A nanobody against a Streptomyces OmpA-like protein

The target was an OmpA-like peptidoglycan-associated protein from Streptomyces.

Target sequence: MTHELQAEVLFSRDSARLGGSARSRIASIAREIEQRAATRVRVAGFTDDLGSSTHGDVLSKQRADAVRDVLASELRPTAITVESRGFGERHPVASNATEAGRMKNRRVEISFT

Starting nanobody, numbered sequentially along the chain: EVQLVESGGGLVQPGGSLRLSCAASGFTISDYAMSWVRQAPGKGLEWIGRIGMLGSIHYNPSLKSLVTISRDNSKNTLYLQMNSLRAEDTATYYCAKGARSGTRYYELYGLDYWGQGTTVTVSS

Computed backbone of the complex, before any changes:
């Protein structure tokens, strides 16, 4: 199961600080993780291709870590492992040639099994 | 500077109730997982429960019927309501702050700051 969440829904501009609407989205996903009895959760951060590759790598990791920390704090204290990784601008899901595509690429993916 | 100050402990008769408070300063309580832990005289630490950053609450199953955890974010304060107290509930009760970067929160795992504790004595 994989959820894609857009960065502008989760974070302030160019930041890993979670905004208010992010909390309800993450809480809903945490409930689903427990309902499905998942044992492994992965959080992947991504950027568009604007700015330096190094900045994207750092920001995407920071964003994935922020989401991981909230999820881990909400889940049962047993058996669920939550890991996070930043991928920077790698693995775009839409064209970086348009702002609409770049918005889709600026995301966090939460997958669980 | 991070501070956690527990209060509300004292002497209570068996069957009685107490509400403990944990006033936090130096950080915003809802930005971290927060736990209650107790230690009976001569015993090890016993995890009571945790409230997550978004308000999910998980309890030690053996204590679940005795306790209720709550949080008032406007007062930056964590609470532990205890009911139907017994002599074996005599302990020092601590609140503790979770670390930010844990991959999971296990009972006593990832608690990076502890208050001084408040002592509860249940005695007839």
């Amino acid at each position: 199961m994989t959820h894609e969440l857009q960065a502008e829904v989760l974070f302030s501009r160019d930041s890993a600080r979670l905004g208010g609407s992010a909390r309800s989205r993450i809480a809903s996903i945490a409930r689903e993780i427990e309902q499905r009895a998942a044992t492994r959760v992965r959080v992947a951060g991504f950027t568009d291709d604007l700015g330096s590759s190094t900045h994207g790598d750092v920001l995407s990791k920071q964003r994935a870590d922020a989401v991981r920390d909230v999820l881990a704090s909400e889940l049962r204290p047993t058996a669920i492992t939550v890991e996070s990784r930043g991928f920077g601008e790698r693995h775009p899901v839409a064209s970086n040639a348009t702002e609409a595509g770049r918005m889709k690429n600026r995301r966090v993916e939460i997958s669980f099994t | 500077e991070v501070q956690l100050v527990e209060s509300g402990g004292g002497l209570v008769q068996p069957g009685g109730s107490l509400r403990l408070s944990c006033a936090a300063s130096g950080f915003t309580i809802s930005d971290y997982a927060m736990s209650w832990v107790r230690q009976a005289p001569g015993k090890g630490l016993e995890w009571i429960g945790r409230i997550g950053m978004l308000g999910s609450i998980h309890y030690n199953p053996s204590l679940k019927s005795l306790v209720t955890i709550s949080r008032d974010n406007s007062k930056n304060t964590l609470y532990l309501q205890m009911n139907s107290l017994r002599a074996e509930d005599t302990a020092t009760y601590y609140c503790a702050k979770g670390a930010r970067s844990g991959t999971r929160y296990y009972e006593l795992y990832g608690l990076d700051y502890w208050g001084q504790g408040t002592t509860v004595t249940v005695s007839s």

All structures and binding effects here were computed predictions, and experiments might show something different.

The first mutant changed G to W at position 102, in the binder's CDR3, and was predicted to perform like the starting design. The glycine only grazed target R68, D69 and A72, and the much larger tryptophan did no more. The starting design remained the running best.

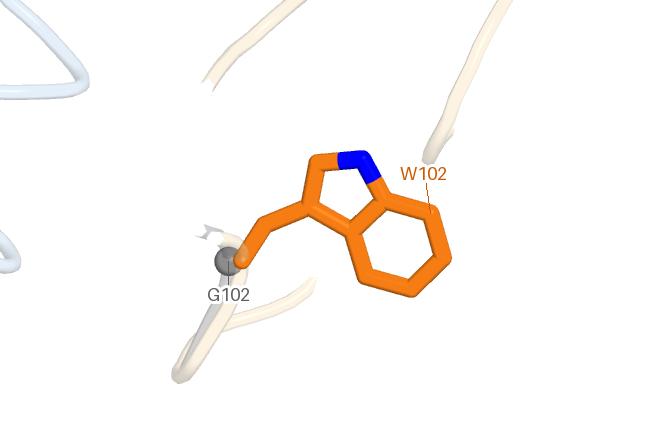
G to W at position 102, with the old side chain gray and the new one orange; target residues, blue in these close-ups, were too distant to be drawn here. The close-ups each come from a single predicted structure, whose polar contacts are dashed; only those that persist from model to model count as bonds in the text.

Relative to the running best, H to E at position 58, in CDR2, made the predicted interaction far weaker. The histidine had hydrogen-bonded to the backbone of target E74 and rested against target L75, R76 and P77. The mutant could not be placed reliably. A charged glutamate cannot donate a hydrogen bond to a backbone carbonyl, and nearby acidic groups may also have repelled it.

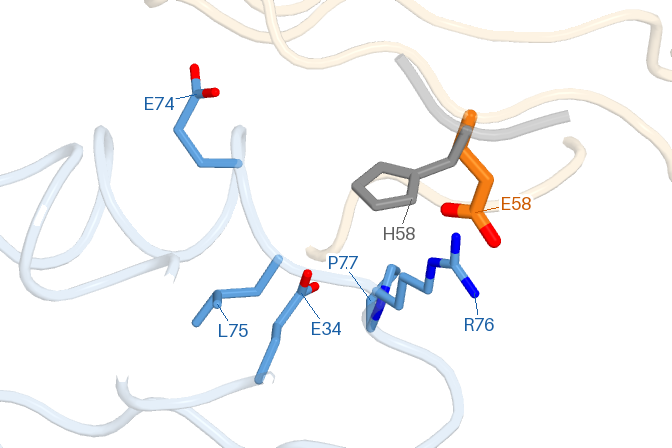
H to E at position 58, with target E34, E74, L75, R76 and P77.

With T to Y at position 103, in CDR3, the modelled binder plausibly bound about as well as before. The threonine had shared a backbone-to-backbone hydrogen bond with target V82, whereas tyrosine found no lasting contact. That bond apparently contributed little in this setting.

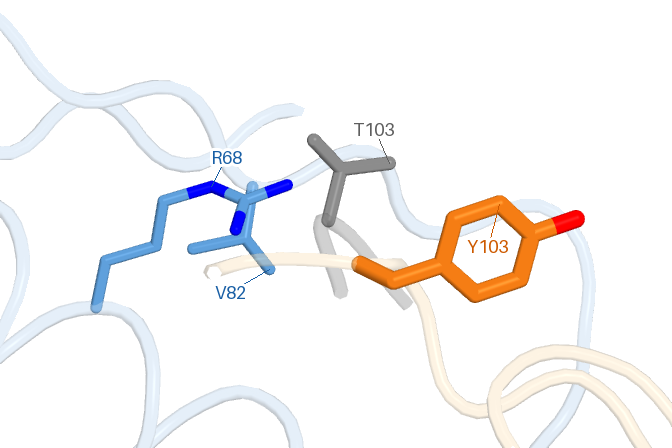
T to Y at position 103, with target R68 and V82.

The mutant with L to H at position 54, in CDR2, was predicted to underperform the running best by a wide margin. Leucine had nestled among target R23, I26, A27, V70 and E74, with its backbone hydrogen-bonded to E74. No dependable arrangement emerged for the mutant, perhaps because a rigid, polar ring fitted poorly between these helical residues.

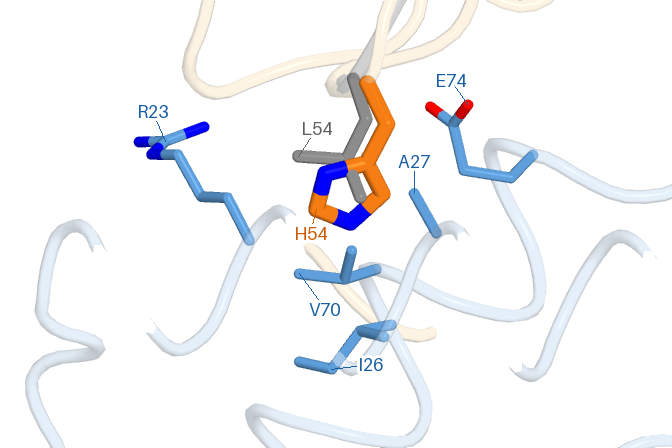
L to H at position 54, overlaid on the earlier pose with target R23, I26, A27, V70 and E74.

Against the running best, G to A at position 55, in CDR2, left the computed interaction neither stronger nor weaker. Both residues merely brushed target E74, so there seemed to be room for a methyl group but little for it to do.

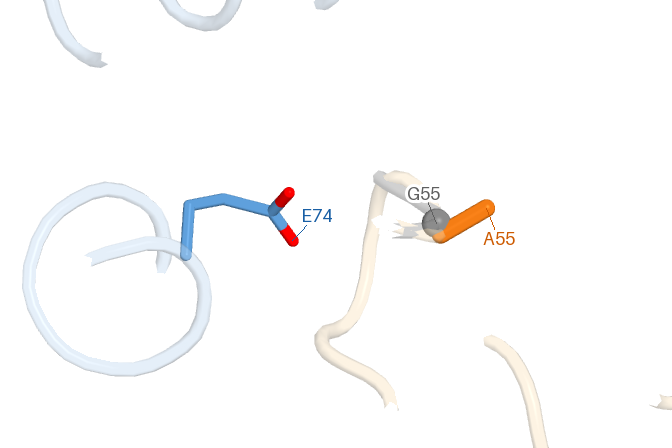
G to A at position 55, with target E74.

With L to Y at position 54, the binder was expected to bind far worse. Leucine's fit against the target helices gave way to a complex too uncertain to interpret. As with histidine, a ring may have been more than this space could hold.

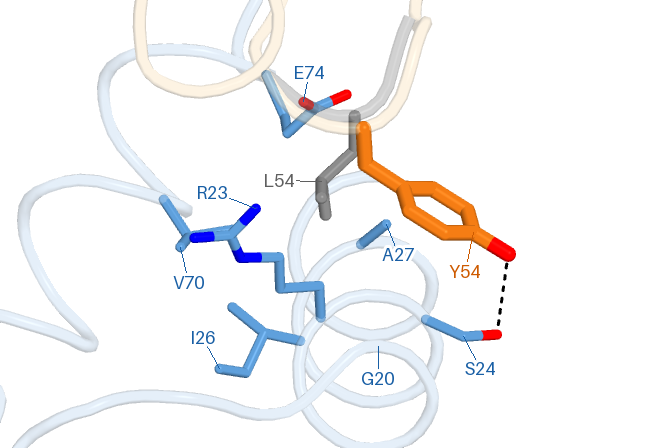
L to Y at position 54, with target residues including R23, I26, A27, V70 and E74.

The mutant with S to N at position 101, in CDR3, was predicted to outperform the running best. Serine and asparagine both made only glancing contact with target R68 and D69. An amide reaches farther than a hydroxyl, but the contacts did not explain the gain. This mutant became the running best, and N101 was carried forward.

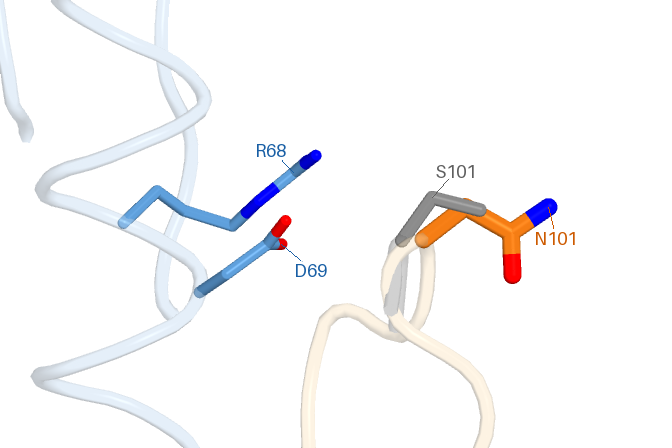
S to N at position 101, with target R68 and D69.

Relative to this new running best, R to I at position 104, in CDR3, left predicted binding about the same. Arginine had skimmed target T78, A79 and I80, and isoleucine kept no consistent contact. Neither the charge nor those light contacts appeared to matter much.

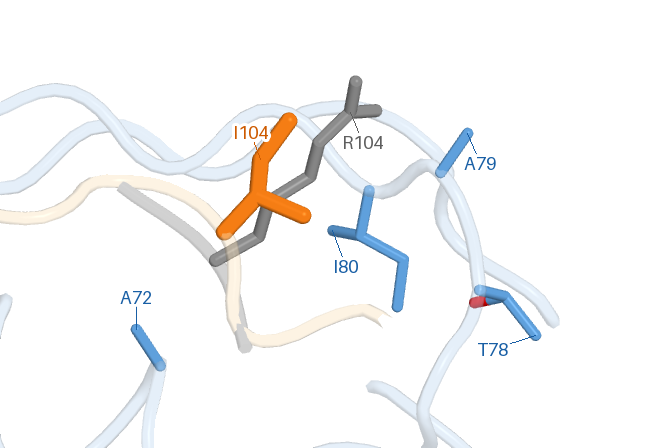
R to I at position 104, with target A72, T78, A79 and I80.

With G to E at position 102, the modelled binder plausibly bound much as before. Glycine had lain at the fringe of target R68 and D69, and glutamate stayed just as peripheral while also brushing A72. Binder N101 gained a hydrogen bond to target R68, and binder T103 a backbone bond to target V82, but these brought no clear benefit and the substitution was not kept.

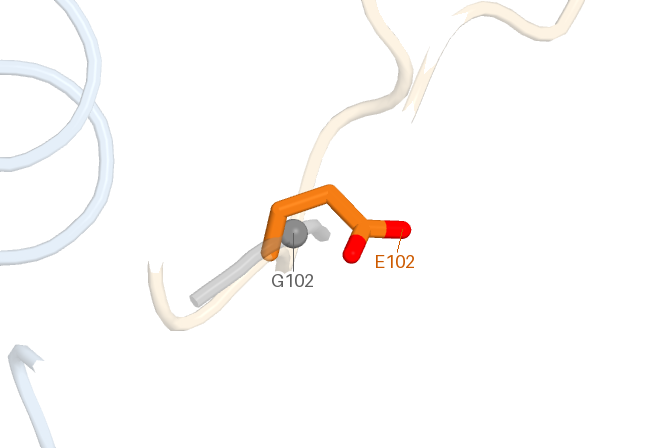
G to E at position 102, with no target residue near enough to be drawn.

The mutant with G to T at position 52, in CDR2, was predicted to fall far short of the running best. Where glycine had hardly met target S73 and E74, threonine pressed against both and hydrogen-bonded to E74. Binder R104 also gained a bond to the backbone of target I80. However, binder W47 lost its contact with target P77, and binder R50 lost its bonds to the backbone of target S73 and L75. The branched side chain probably made its own contacts by displacing more valuable ones.

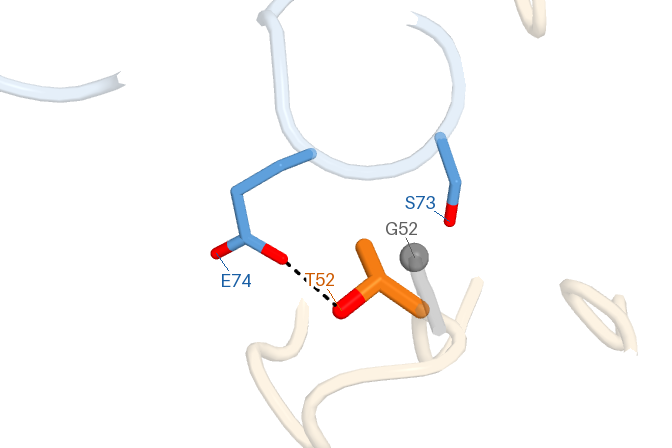
G to T at position 52, with target S73 and E74.

Compared with the running best, H to N at position 58 weakened the predicted interaction. Asparagine still lay against target R76 and P77, but lacked histidine's contact with L75 and its hydrogen bond to the E74 backbone. Although asparagine can donate such a bond, it may have been too short to reach.

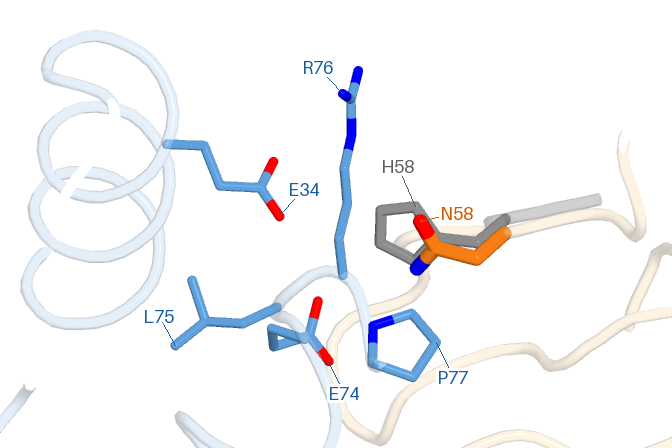
H to N at position 58, with target E34, E74, L75, R76 and P77.

With R to I at position 50, in CDR2, the binder was expected to bind less well. Arginine had hydrogen-bonded to the backbone of target S73 and L75, while isoleucine held no stable contact. Carbonyls exposed at the end of a helix suit a long, positive hydrogen-bond donor, which likely explained why a short hydrocarbon was a poor replacement.

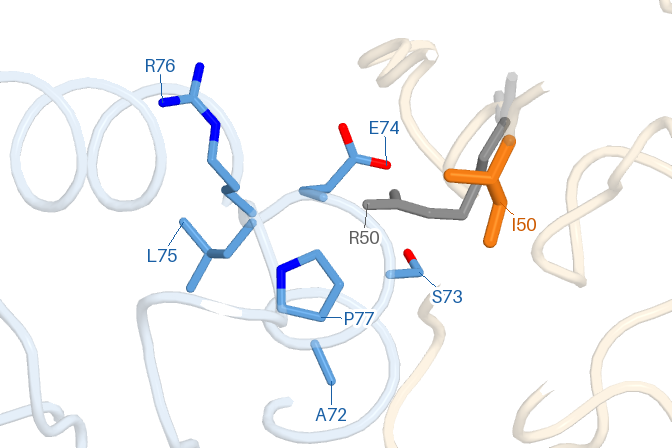
R to I at position 50, with target A72 through P77.

The mutant with T to I at position 103 was predicted to perform like the running best. In that design, threonine only grazed target R68 and A72, and isoleucine grazed A72 alone. Together with the tyrosine mutant, this suggested that the side chain here mattered little.

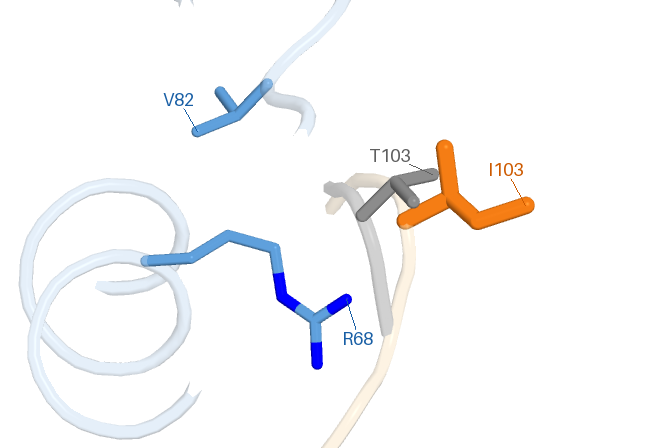
T to I at position 103, with target R68 and V82.

Relative to the running best, G to L at position 52 made the computed interaction far weaker. Glycine had sat lightly beside target S73 and E74, and the leucine mutant yielded no trustworthy placement. Since polar threonine and nonpolar leucine both fared badly, lack of space was the likeliest cause.

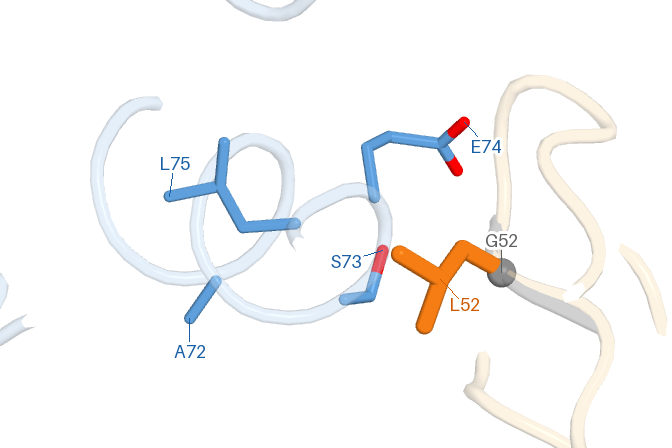
G to L at position 52, overlaid on the earlier pose with target A72, S73, E74 and L75.

With M to Y at position 53, in CDR2, the binder was expected to bind far worse. Methionine had lain across target D69, V70 and S73 while its backbone hydrogen-bonded to S73 and E74. The mutant's position on the target was uncertain. A flexible methionine can follow a helix surface, whereas the stiff ring may have pushed the binder's backbone out of bonding range.

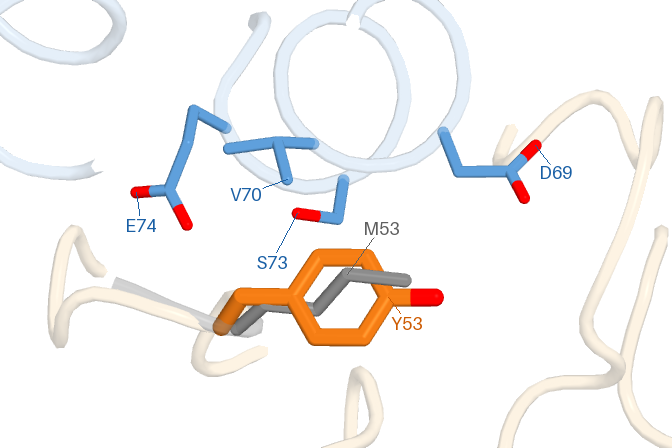
M to Y at position 53, with target D69, V70, S73 and E74.

The mutant with S to H at position 56, in CDR2, was predicted to underperform the running best. Serine had sat against target E74 and hydrogen-bonded to it through both backbone and hydroxyl. Histidine kept only the backbone bond, and binder H58 switched its hydrogen bond from the backbone of target E74 to target E34. The looser hold on E74 probably accounted for the decline.

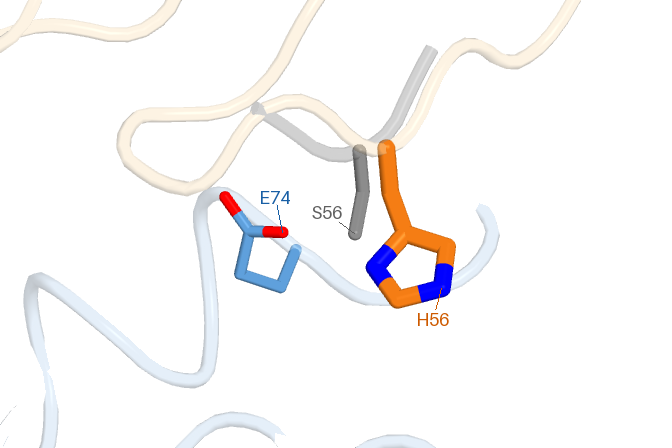
S to H at position 56, with target E74.

Against the running best, G to R at position 102 strengthened the predicted interaction. Glycine's faint contacts with target R68 and D69 became hydrogen bonds from the arginine's backbone. The backbone of binder M53 gained a bond to target R23, and binder T103 settled against target R68 and paired its backbone with that of target V82.

The arginine's new bonds did not involve its side chain, so it may have helped by favoring a better loop conformation. Simply replacing glycine seemed insufficient, as tryptophan and glutamate had made little difference. R102 joined N101 in the running best.

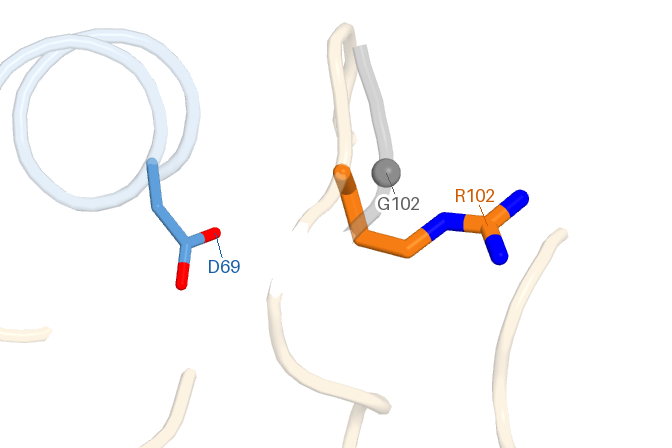
G to R at position 102, with target D69.

With L to A at position 54, the modelled binder plausibly bound better. Alanine gave up leucine's contacts with target I26, A27 and V70, but stayed against R23 and E74 and kept the backbone bond to E74. In CDR1, the backbone of binder S30 gained a hydrogen bond to target R23, and binder D31 formed a salt bridge with it. The smaller side chain may have let that arginine and CDR1 come together, outweighing the lost hydrophobic contact. A54 was carried forward in the new running best.

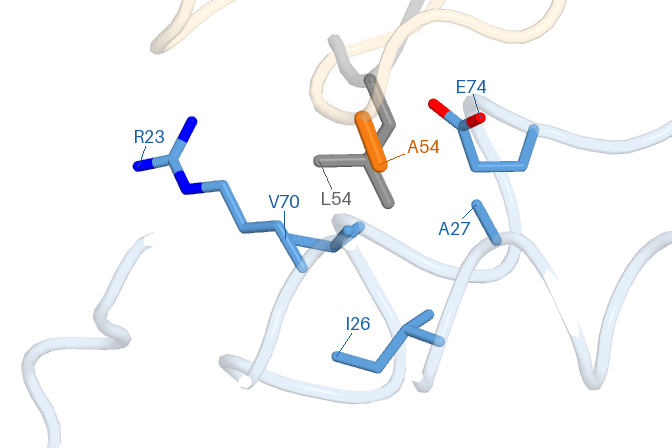
L to A at position 54, with target R23, I26, A27, V70 and E74.

The mutant with A to F at position 54 was predicted to underperform the running best by a large margin. Phenylalanine kept alanine's contacts and reached target I26 and V70, and binder Y106 met target T78. Yet binder S30 lost its bond to target R23, binder R100 its packing against target D69, and binder E107 its contact with target P77. In keeping with the histidine and tyrosine outcomes, the ring seemed to fit only at the expense of the surrounding interface. Alanine was retained.

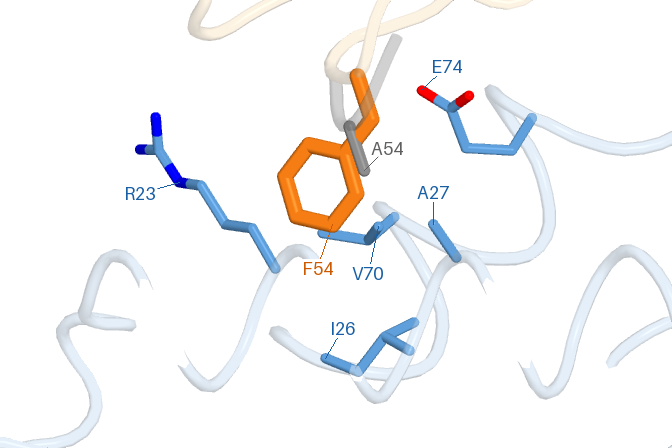
A to F at position 54, with target R23, I26, A27, V70 and E74.

The best design overall combined S to N at position 101, G to R at position 102 and L to A at position 54. It was predicted to bind far better than the starting design, and its interface was modelled with confidence.

Final sequence: EVQLVESGGGLVQPGGSLRLSCAASGFTISDYAMSWVRQAPGKGLEWIGRIGMAGSIHYNPSLKSLVTISRDNSKNTLYLQMNSLRAEDTATYYCAKGARNRTRYYELYGLDYWGQGTTVTVSS

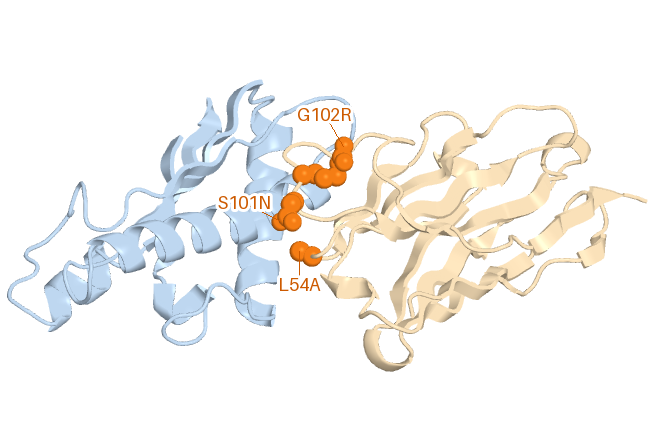
The whole final complex, with the target pale blue, the binder pale orange and the side chains that differ from the start as orange spheres.

The predictions favored a binder whose CDR2 closely followed the end of the target helix at S73 and E74 and the loop beyond it. On the binder, that meant a long hydrogen-bond donor at R50, no side chain at G52, a flexible hydrophobic chain at M53, a small hydroxyl at S56 and a histidine at position 58 able to reach the target backbone. Position 54 did best with a small alanine, which was accompanied by contacts from binder S30 and D31 to target R23.

In CDR3, the predictions favored N101 and R102 beside target R68 and D69, although both made their final hydrogen bonds through the backbone. Binder positions 55, 103 and 104 tolerated the substitutions tried without benefiting from them. The changes to avoid were added bulk at position 52, rings at 53, 54 or 56, a negative charge at 58, and the loss of side-chain hydrogen bonds at 50, 56 or 58. Extra contact at a single residue was not favored when it disturbed the fit of the rest of the binder.